# Mutating a nanobody against a bacterial TNase-like domain-containing protein

The target is a bacterial TNase-like domain-containing protein: MMLRKRVISIVFILGWAAQVSAGDVFSATVKKVIDGDSLLVSTDRGDIEVRLYGVDSPEYDQPFSRQAKIFTQKAVLGKKVMIEPVAEDAYGRTVAVVAKGADTINRELVQAGLAWVYPRYCKKAVCTSWKKDERTARDEKMGLWQETQPNPPWQWKKSKRNR

The binder starts as this nanobody, numbered sequentially along its chain: EVQLVESGGGVVQPGRSLRLSCAASGFTLSNYIVHWVRQAPGKGLEWIGWIYKYGYTGYNPSLKSLVTISRDDSTNTLYLQMNSLRAEDTAIYYCARRGDDDEPGRRWYWGKGTLVTVSS

Backbone model:
């Protein structure tokens, strides 16, 4: 059913949709990490599949796919997390920002060079900082970014060392 | 204030192993990307590797089989384990962290370094 309706439009118009979604934000326990950007979580109302909002981790057979999965497992597997739903995708998955304390695994994957910011779908205000984090991960040759640049970060950054 | 202090350097025979330490204060190591870097006499800086949250590490491919980076969160201390040392591993070894995003110029914090000499 479309809550979309006028309610969704009203919420976006008012500019506090994220705050009024306190009833939409919920806690869950991570039962399984499917891959770097996909989880199975247990809620009061049953299990749901969560896809991380705004980011895209390597595909199954791509380099760093296993590292992304392990990173996400170590971060959240078996732990209680807060799910901030943003959308539902065509496969019925909840597309969400997933928080553990002050951090989000969405952001942490980008910071680790284990996910791209997905600009087509990453429209929330936090995406500006995630794009900055992606730039830092590229400069630091984290994960995905190890493959293309011959110039290691310590060489070109030495001239900017704080004195 | 952010400080990094390396230790564990010294003279060591070829083929031996050595573990370096980097004690951090003024920040929590596990929240930051922290690097090991070395500089051989008369050479430029050579990146060794980094460690991040959840023990996630990355290494210079040419050194990957010779080194292991680890961290003890209870002592806020970073380690570099080096094995099968060779004369070309003689260098000053540094740990380093990039400054926070709100700092102009994206500053780096460096330790003073610890000298490792691999010699017969």
């Amino acid at each position: 059913m479309m809550l979309r309706k006028r309610v969704i439009s009203i919420v976006f118009i008012l500019g506090w949709a994220a705050q009024v979604s306190a009833g939409d934000v919920f806690s869950a326990t991570v039962k399984k990490v499917i891959d770097g950007d996909s989880l199975l979580v247990s809620t009061d109302r049953g299990d749901i599949e969560v896809r991380l909002y705004g980011v895209d981790s390597p595909e199954y057979d791509q380099p760093f796919s296993r590292q992304a999965k392990i990173f996400t497992q170590k971060a959240v597997l078996g732990k209680k997390v807060m799910i901030e739903p943003v959308a539902e995708d065509a496969y019925g998955r909840t597309v969400a920002v997933v928080a553990k304390g002050a951090d989000t695994i969405n952001r942490e994957l980008v910071q680790a060079g284990l996910a791209w910011v997905y600009p087509r779908y990453c429209k929330k205000a936090v995406c500006t900082s995630w794009k900055k984090d992606e730039r830092t991960a590229r400069d630091e040759k984290m994960g995905l970014w190890q493959e293309t640049q011959p110039n290691p970060p310590w060489q070109w950054k030495k001239s900017k060392r704080n004195r | 204030e952010v400080q990094l202090v390396e230790s564990g350097g010294g003279v060591v025979q070829p083929g031996r192993s050595l573990r370096l330490s980097c004690a951090a204060s003024g920040f929590t190591l596990s929240n930051y990307i922290v690097h090991w870097v070395r500089q051989a006499p008369g050479k430029g800086l050579e990146w060794i590797g980094w460690i991040y949250k959840y023990g996630y590490t990355g290494y210079n491919p040419s050194l990957k089989s010779l080194v292991t980076i680890s961290r003890d969160d209870s002592t806020n201390t970073l380690y570099l384990q080096m094995n099968s040392l060779r004369a070309e591993d003689t260098a000053i070894y540094y740990c380093a962290r990039r400054g926070d995003d709100d700092e102009p110029g994206r500053r780096w914090y460096w330790g003073k370094g610890t000298l490792v000499t691999v010699s017969s």

All structures and effects on binding here are computed predictions, untested by experiment.

## Y54F

Is Y54F bad news for binding? Yes, predicted binding suffers, and the starting design stays.

In the binder's CDR2 loop, Tyr54 rests against target Phe71, Lys74, Ala75 and Glu108, and hydrogen-bonds to Glu108. Phenylalanine keeps the other contacts but loses Glu108 entirely, which suggests that the hydroxyl is a useful link to that acid.

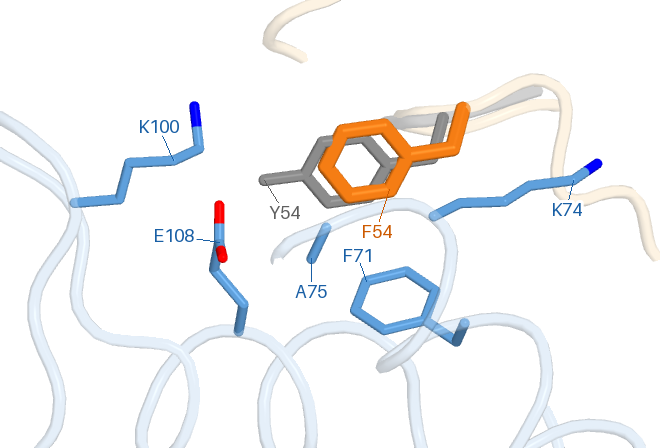
Y54F, with the old side chain in gray, the new one in orange, and target Phe71, Lys74, Ala75 and Glu108 in blue. In every panel, a dashed line is a polar contact in that particular model; only those that persist from model to model count as bonds in the text.

## Y54E

Does Y54E improve binding to the target? No, it makes predicted binding much worse.

The mutant cannot be placed reliably on the target. Glutamate removes the ring that lies against target Phe71, and it would probably repel target Glu108, the tyrosine's hydrogen-bond partner.

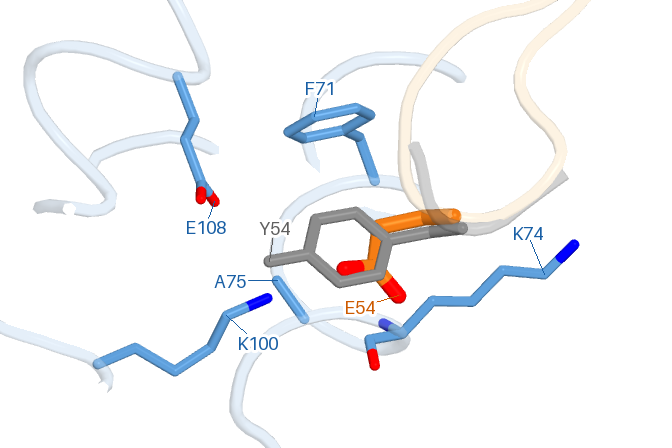
Y54E beside target Phe71, Lys74, Ala75 and Glu108.

## K53G

Is the K53G mutant a stronger binder? No, it is predicted to be far weaker.

Binder Lys53, in CDR2, forms salt bridges with target Asp103 and Glu108. With glycine, no dependable binding arrangement emerges. Losing the positive charge that pairs with these acids is the likely cause, though glycine may also loosen the loop.

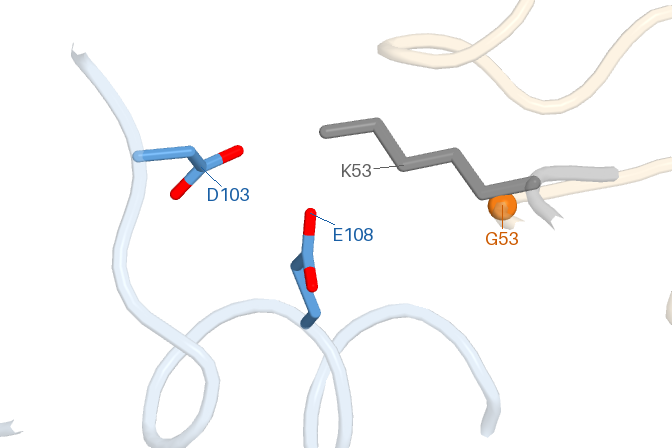
K53G with target Asp103 and Glu108.

## W108Q

Does binding survive W108Q intact? Yes, predicted binding is about the same, and with no gain the mutation is not kept.

Binder Trp108, in CDR3, only grazes target Glu140, and glutamine finds no lasting partner, so there seems to be little to lose. Elsewhere, target Thr136 gives up a hydrogen bond with binder Arg106 and gains contact with binder Arg98.

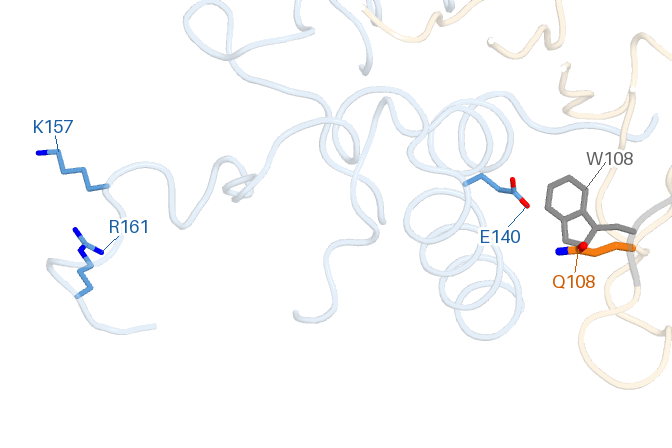
W108Q near target Glu140, Lys157 and Arg161.

## Y54S

Would Y54S strengthen the binder's grip? No, the modeled grip weakens sharply.

The mutant has no convincing fit to the target. Serine has a hydroxyl, but is probably too short to reach target Glu108 or cover Phe71, Lys74 and Ala75. Together with the milder loss from Y54F, this suggests that the ring does much of the work and a well-placed hydroxyl adds to it.

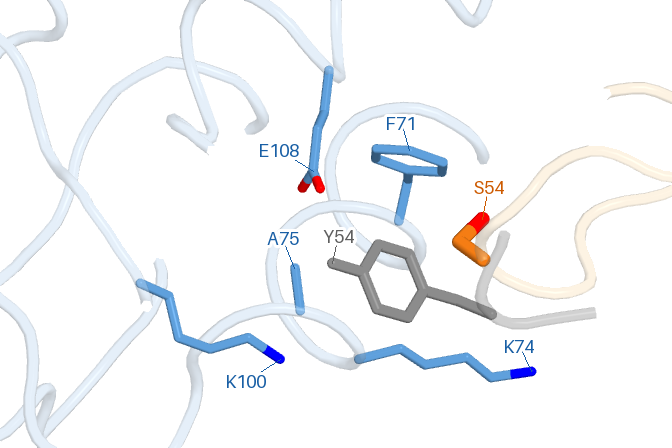
Y54S laid onto the earlier design's pose, with target Phe71, Lys74, Ala75 and Glu108.

## R98D

Does R98D spell trouble for binding? Yes, computed binding suffers badly.

Binder Arg98, in CDR3, makes a salt bridge with target Asp139. Aspartate leaves the binder's placement uncertain, plausibly because it breaks that pair and brings negative charge toward an acidic stretch of the target.

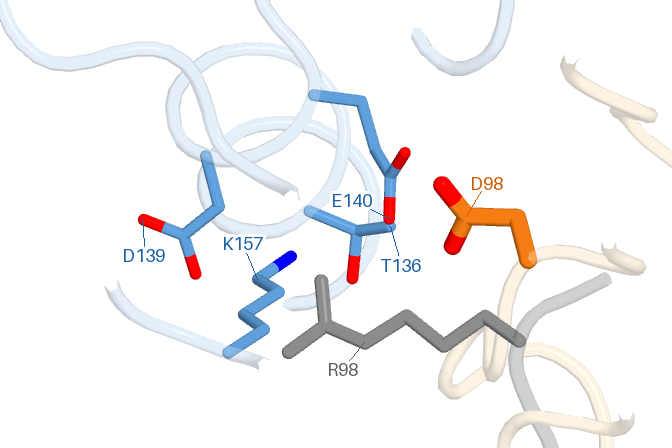
R98D superimposed on the earlier design's pose, near target Thr136, Asp139 and Glu140.

## Y56R

Does Y56R improve binding? No, binding is expected to be far worse.

Binder Tyr56, in CDR2, nestles against target Phe71, Ala112 and Leu114 and hydrogen-bonds to the Ala112 backbone. The arginine mutant yields no trustworthy complex. A flexible, charged side chain is probably a poor match for this nonpolar patch.

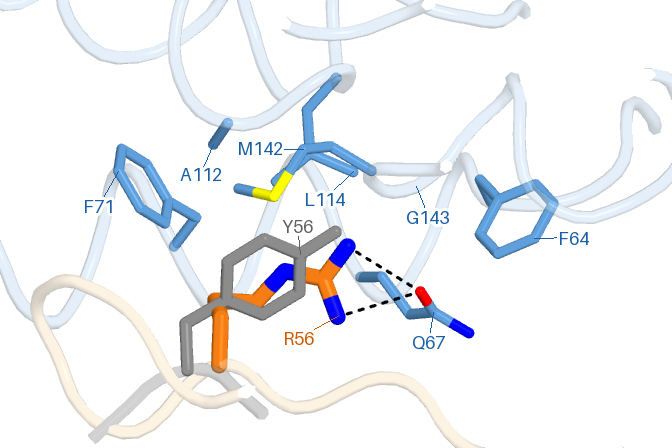
Y56R among target Phe71, Ala112, Leu114 and Met142.

## Y56T

Is the Y56T mutant a stronger binder? No, it is a much weaker one in the prediction.

Again the binder finds no clear position. Threonine is uncharged and has a hydroxyl, but likely cannot both fill the tyrosine's space and reach the backbone of target Ala112. Size and shape therefore seem to matter here, whatever the charge.

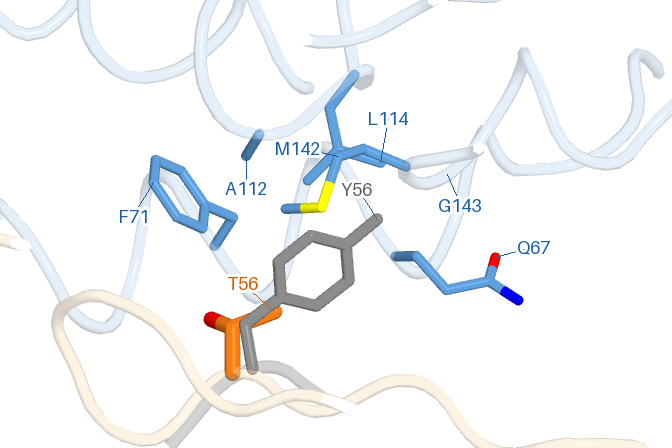
Y56T with target Phe71, Ala112 and Leu114.

## Y52F

Does binding come through Y52F intact? Yes, and it is predicted to improve, so this mutant becomes the best design so far.

Binder Tyr52, in CDR2, contacts target Phe71, Gln111, Ala112 and Met142. Phenylalanine keeps them all while giving up a hydrogen bond to Gln111. In this largely nonpolar site, stripping water from the hydroxyl may cost more than the bond repays. The same substitution is unfavorable at binder position 54, so each hydroxyl has to be judged by its surroundings.

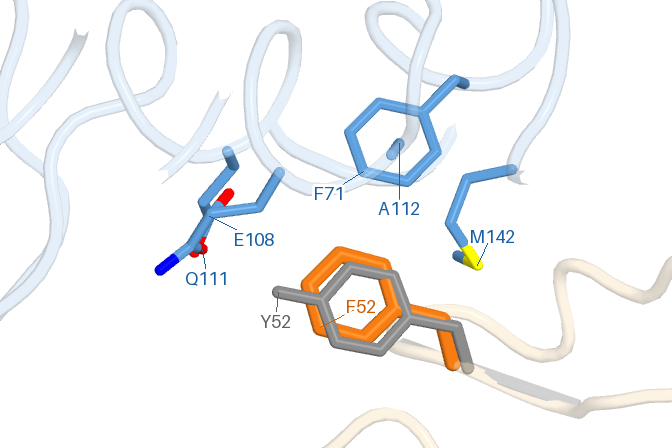
Y52F among target Phe71, Gln111, Ala112 and Met142.

## K53P

Would adding K53P tighten the grip on the target? No, the predicted grip is far weaker.

In the best design so far, binder Lys53 lies along target Glu108 and pairs with both it and Asp103. The proline mutant has no well-defined binding mode. Like glycine, proline lacks the charge, and it may also distort CDR2.

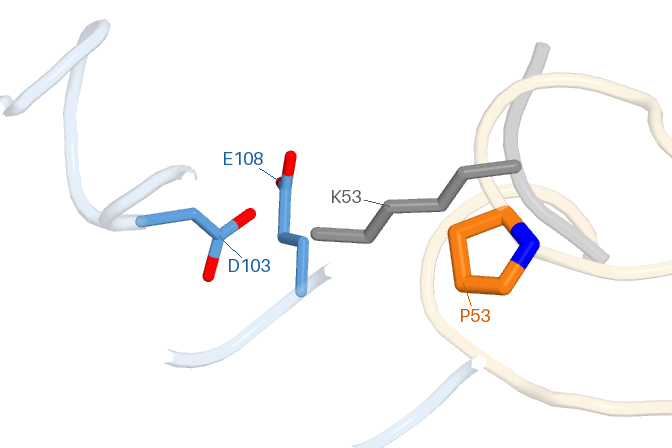
K53P laid onto the earlier design's pose, with target Asp103 and Glu108.

## K53Y

Is K53Y bad news for binding? Yes, modeled binding drops steeply.

No reliable complex is found. Tyrosine offers bulk and a hydrogen-bond donor, but these apparently cannot replace lysine's salt bridges to target Asp103 and Glu108.

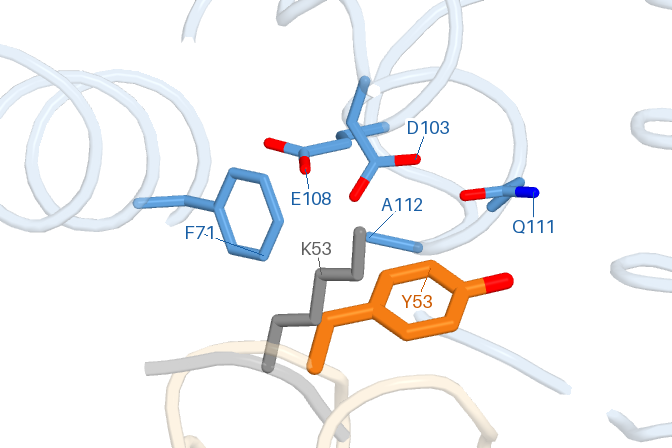
K53Y overlaid on the earlier design's pose, near target Phe71, Asp103 and Glu108.

## D101E

Does D101E improve binding to the target? Yes, predicted binding improves, and the mutation is carried forward with Y52F.

Binder Asp101, in CDR3, sits near the like charge of target Asp133. Glutamate remains near that acid but also leans against target Lys132, a contact that aspartate makes in the starting design and lacks after Y52F. The gain plausibly comes from the longer reach.

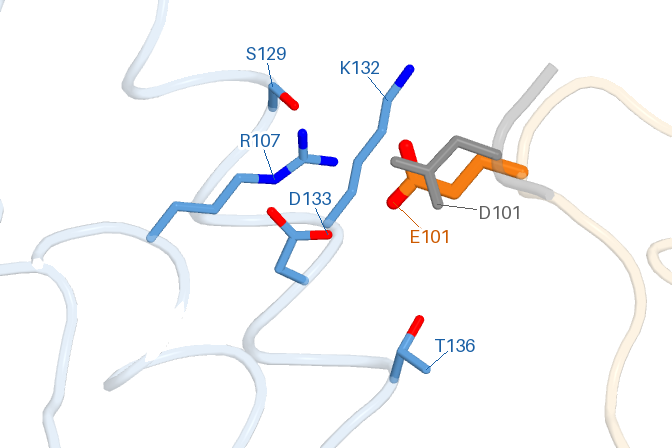
D101E beside target Lys132, Asp133 and Thr136.

## K53Y with Y52F and D101E

With D101E in place, does K53Y make a stronger binder? No, it is again predicted to be far weaker.

Binder Lys53 still pairs with target Asp103 and Glu108, and tyrosine again leaves the placement unresolved. The change in CDR3 does not seem to ease the need for this charge.

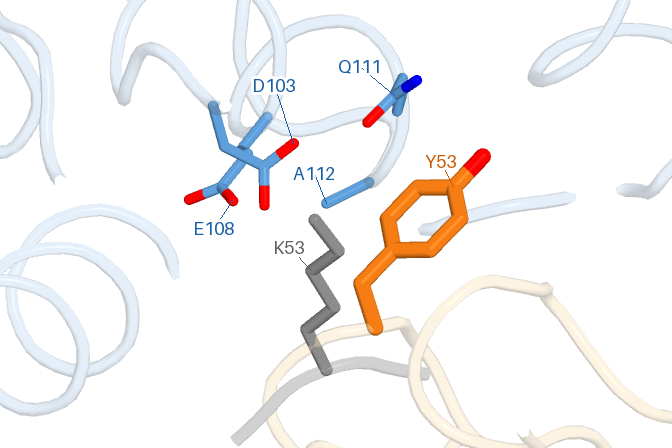
K53Y laid onto the earlier design's pose, with target Asp103, Glu108, Gln111 and Ala112.

## F52L

Does binding survive F52L intact? No, computed binding weakens greatly.

Binder Phe52 fits against target Phe71, Gln111, Ala112 and Met142, whereas the leucine mutant cannot be positioned with any certainty. Both tyrosine and phenylalanine are accommodated here, so the site seems to need a large, flat ring as well as hydrophobicity.

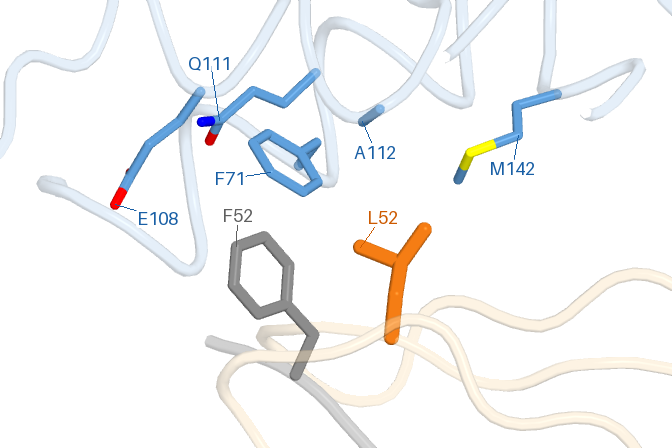
F52L among target Phe71, Gln111, Ala112 and Met142.

## E101Q

Would E101Q strengthen the binder's hold? No, predicted binding stays roughly where it is, and the binder keeps Glu101.

Glutamine preserves the contact with target Lys132, removes the like charge near Asp133, and hydrogen-bonds to Ser129 and Asp133. These contacts look better, yet bring no clear gain. Perhaps the new bonds merely replace bonds to water, or a lost attraction to Lys132 offsets them.

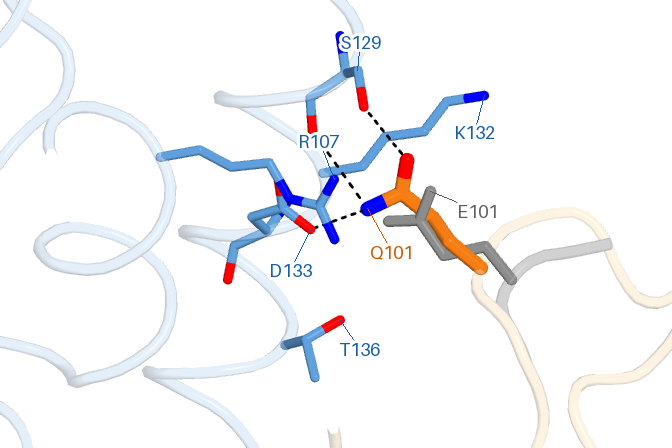
E101Q near target Ser129, Lys132 and Asp133.

## G58A

Does G58A hurt binding? Yes, predicted binding suffers heavily, so glycine stays.

At this CDR2 position, either residue only brushes target Gln146. Elsewhere, binder Trp50 loses a hydrogen bond to the backbone of target Lys141, while binder Glu101 gains one to target Thr136. That exchange does not readily explain so large a loss. Glycine may permit a local geometry that alanine disturbs.

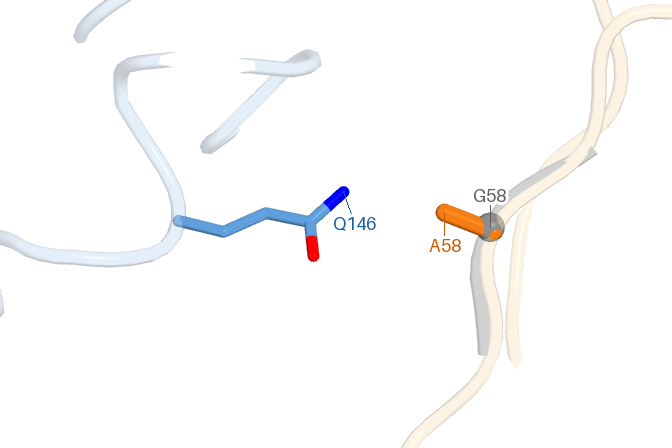
G58A near target Gln146, with the old binder laid onto the new pose.

## I33V

Does I33V improve binding to the target? Yes, modeled binding improves, and the mutation is kept.

In the binder's CDR1, Ile33 and Val33 both touch target Met142, so that contact alone does not account for the gain. The binder shifts on the target, however, and the smaller side chain may let it settle more comfortably.

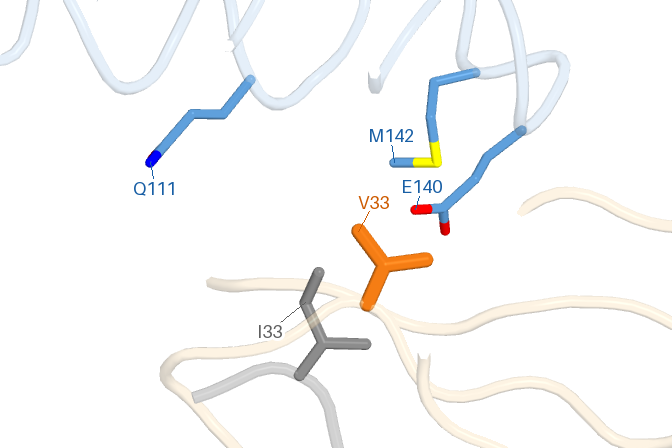
I33V with target Gln111, Glu140 and Met142.

## I33V, Y52F and D101E together

The best design overall carries these mutations and is predicted to bind far better than the start, with a confidently modeled interface: EVQLVESGGGVVQPGRSLRLSCAASGFTLSNYVVHWVRQAPGKGLEWIGWIFKYGYTGYNPSLKSLVTISRDDSTNTLYLQMNSLRAEDTAIYYCARRGDEDEPGRRWYWGKGTLVTVSS

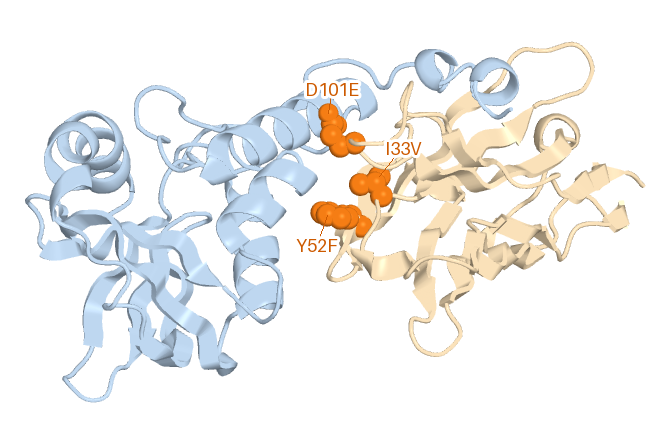
The final complex, with the target in pale blue, the binder in pale orange, and the I33V, Y52F and D101E side chains as orange spheres.

The predictions favor a binder with aromatic CDR2 residues around target Phe71: phenylalanine at 52, and tyrosines at 54 and 56 that hydrogen-bond to target Glu108 and the Ala112 backbone. They also favor positive charges facing the target's acids, with binder Lys53 against Asp103 and Glu108, and binder Arg98 against Asp139.

Around this core, the preferred binder has valine at 33 beside target Met142, glycine at 58, and glutamate or glutamine at 101 to reach target Lys132. Binder Trp50 also covers Met142, and framework Trp47 and Trp110 extend the final interface, though none of these tryptophans is tested by mutation. The changes to avoid, according to the predictions, are removing the rings at 52, 54 or 56, dropping the hydroxyl at 54, losing the charge at 53, reversing it at 98, and adding even a methyl group at 58.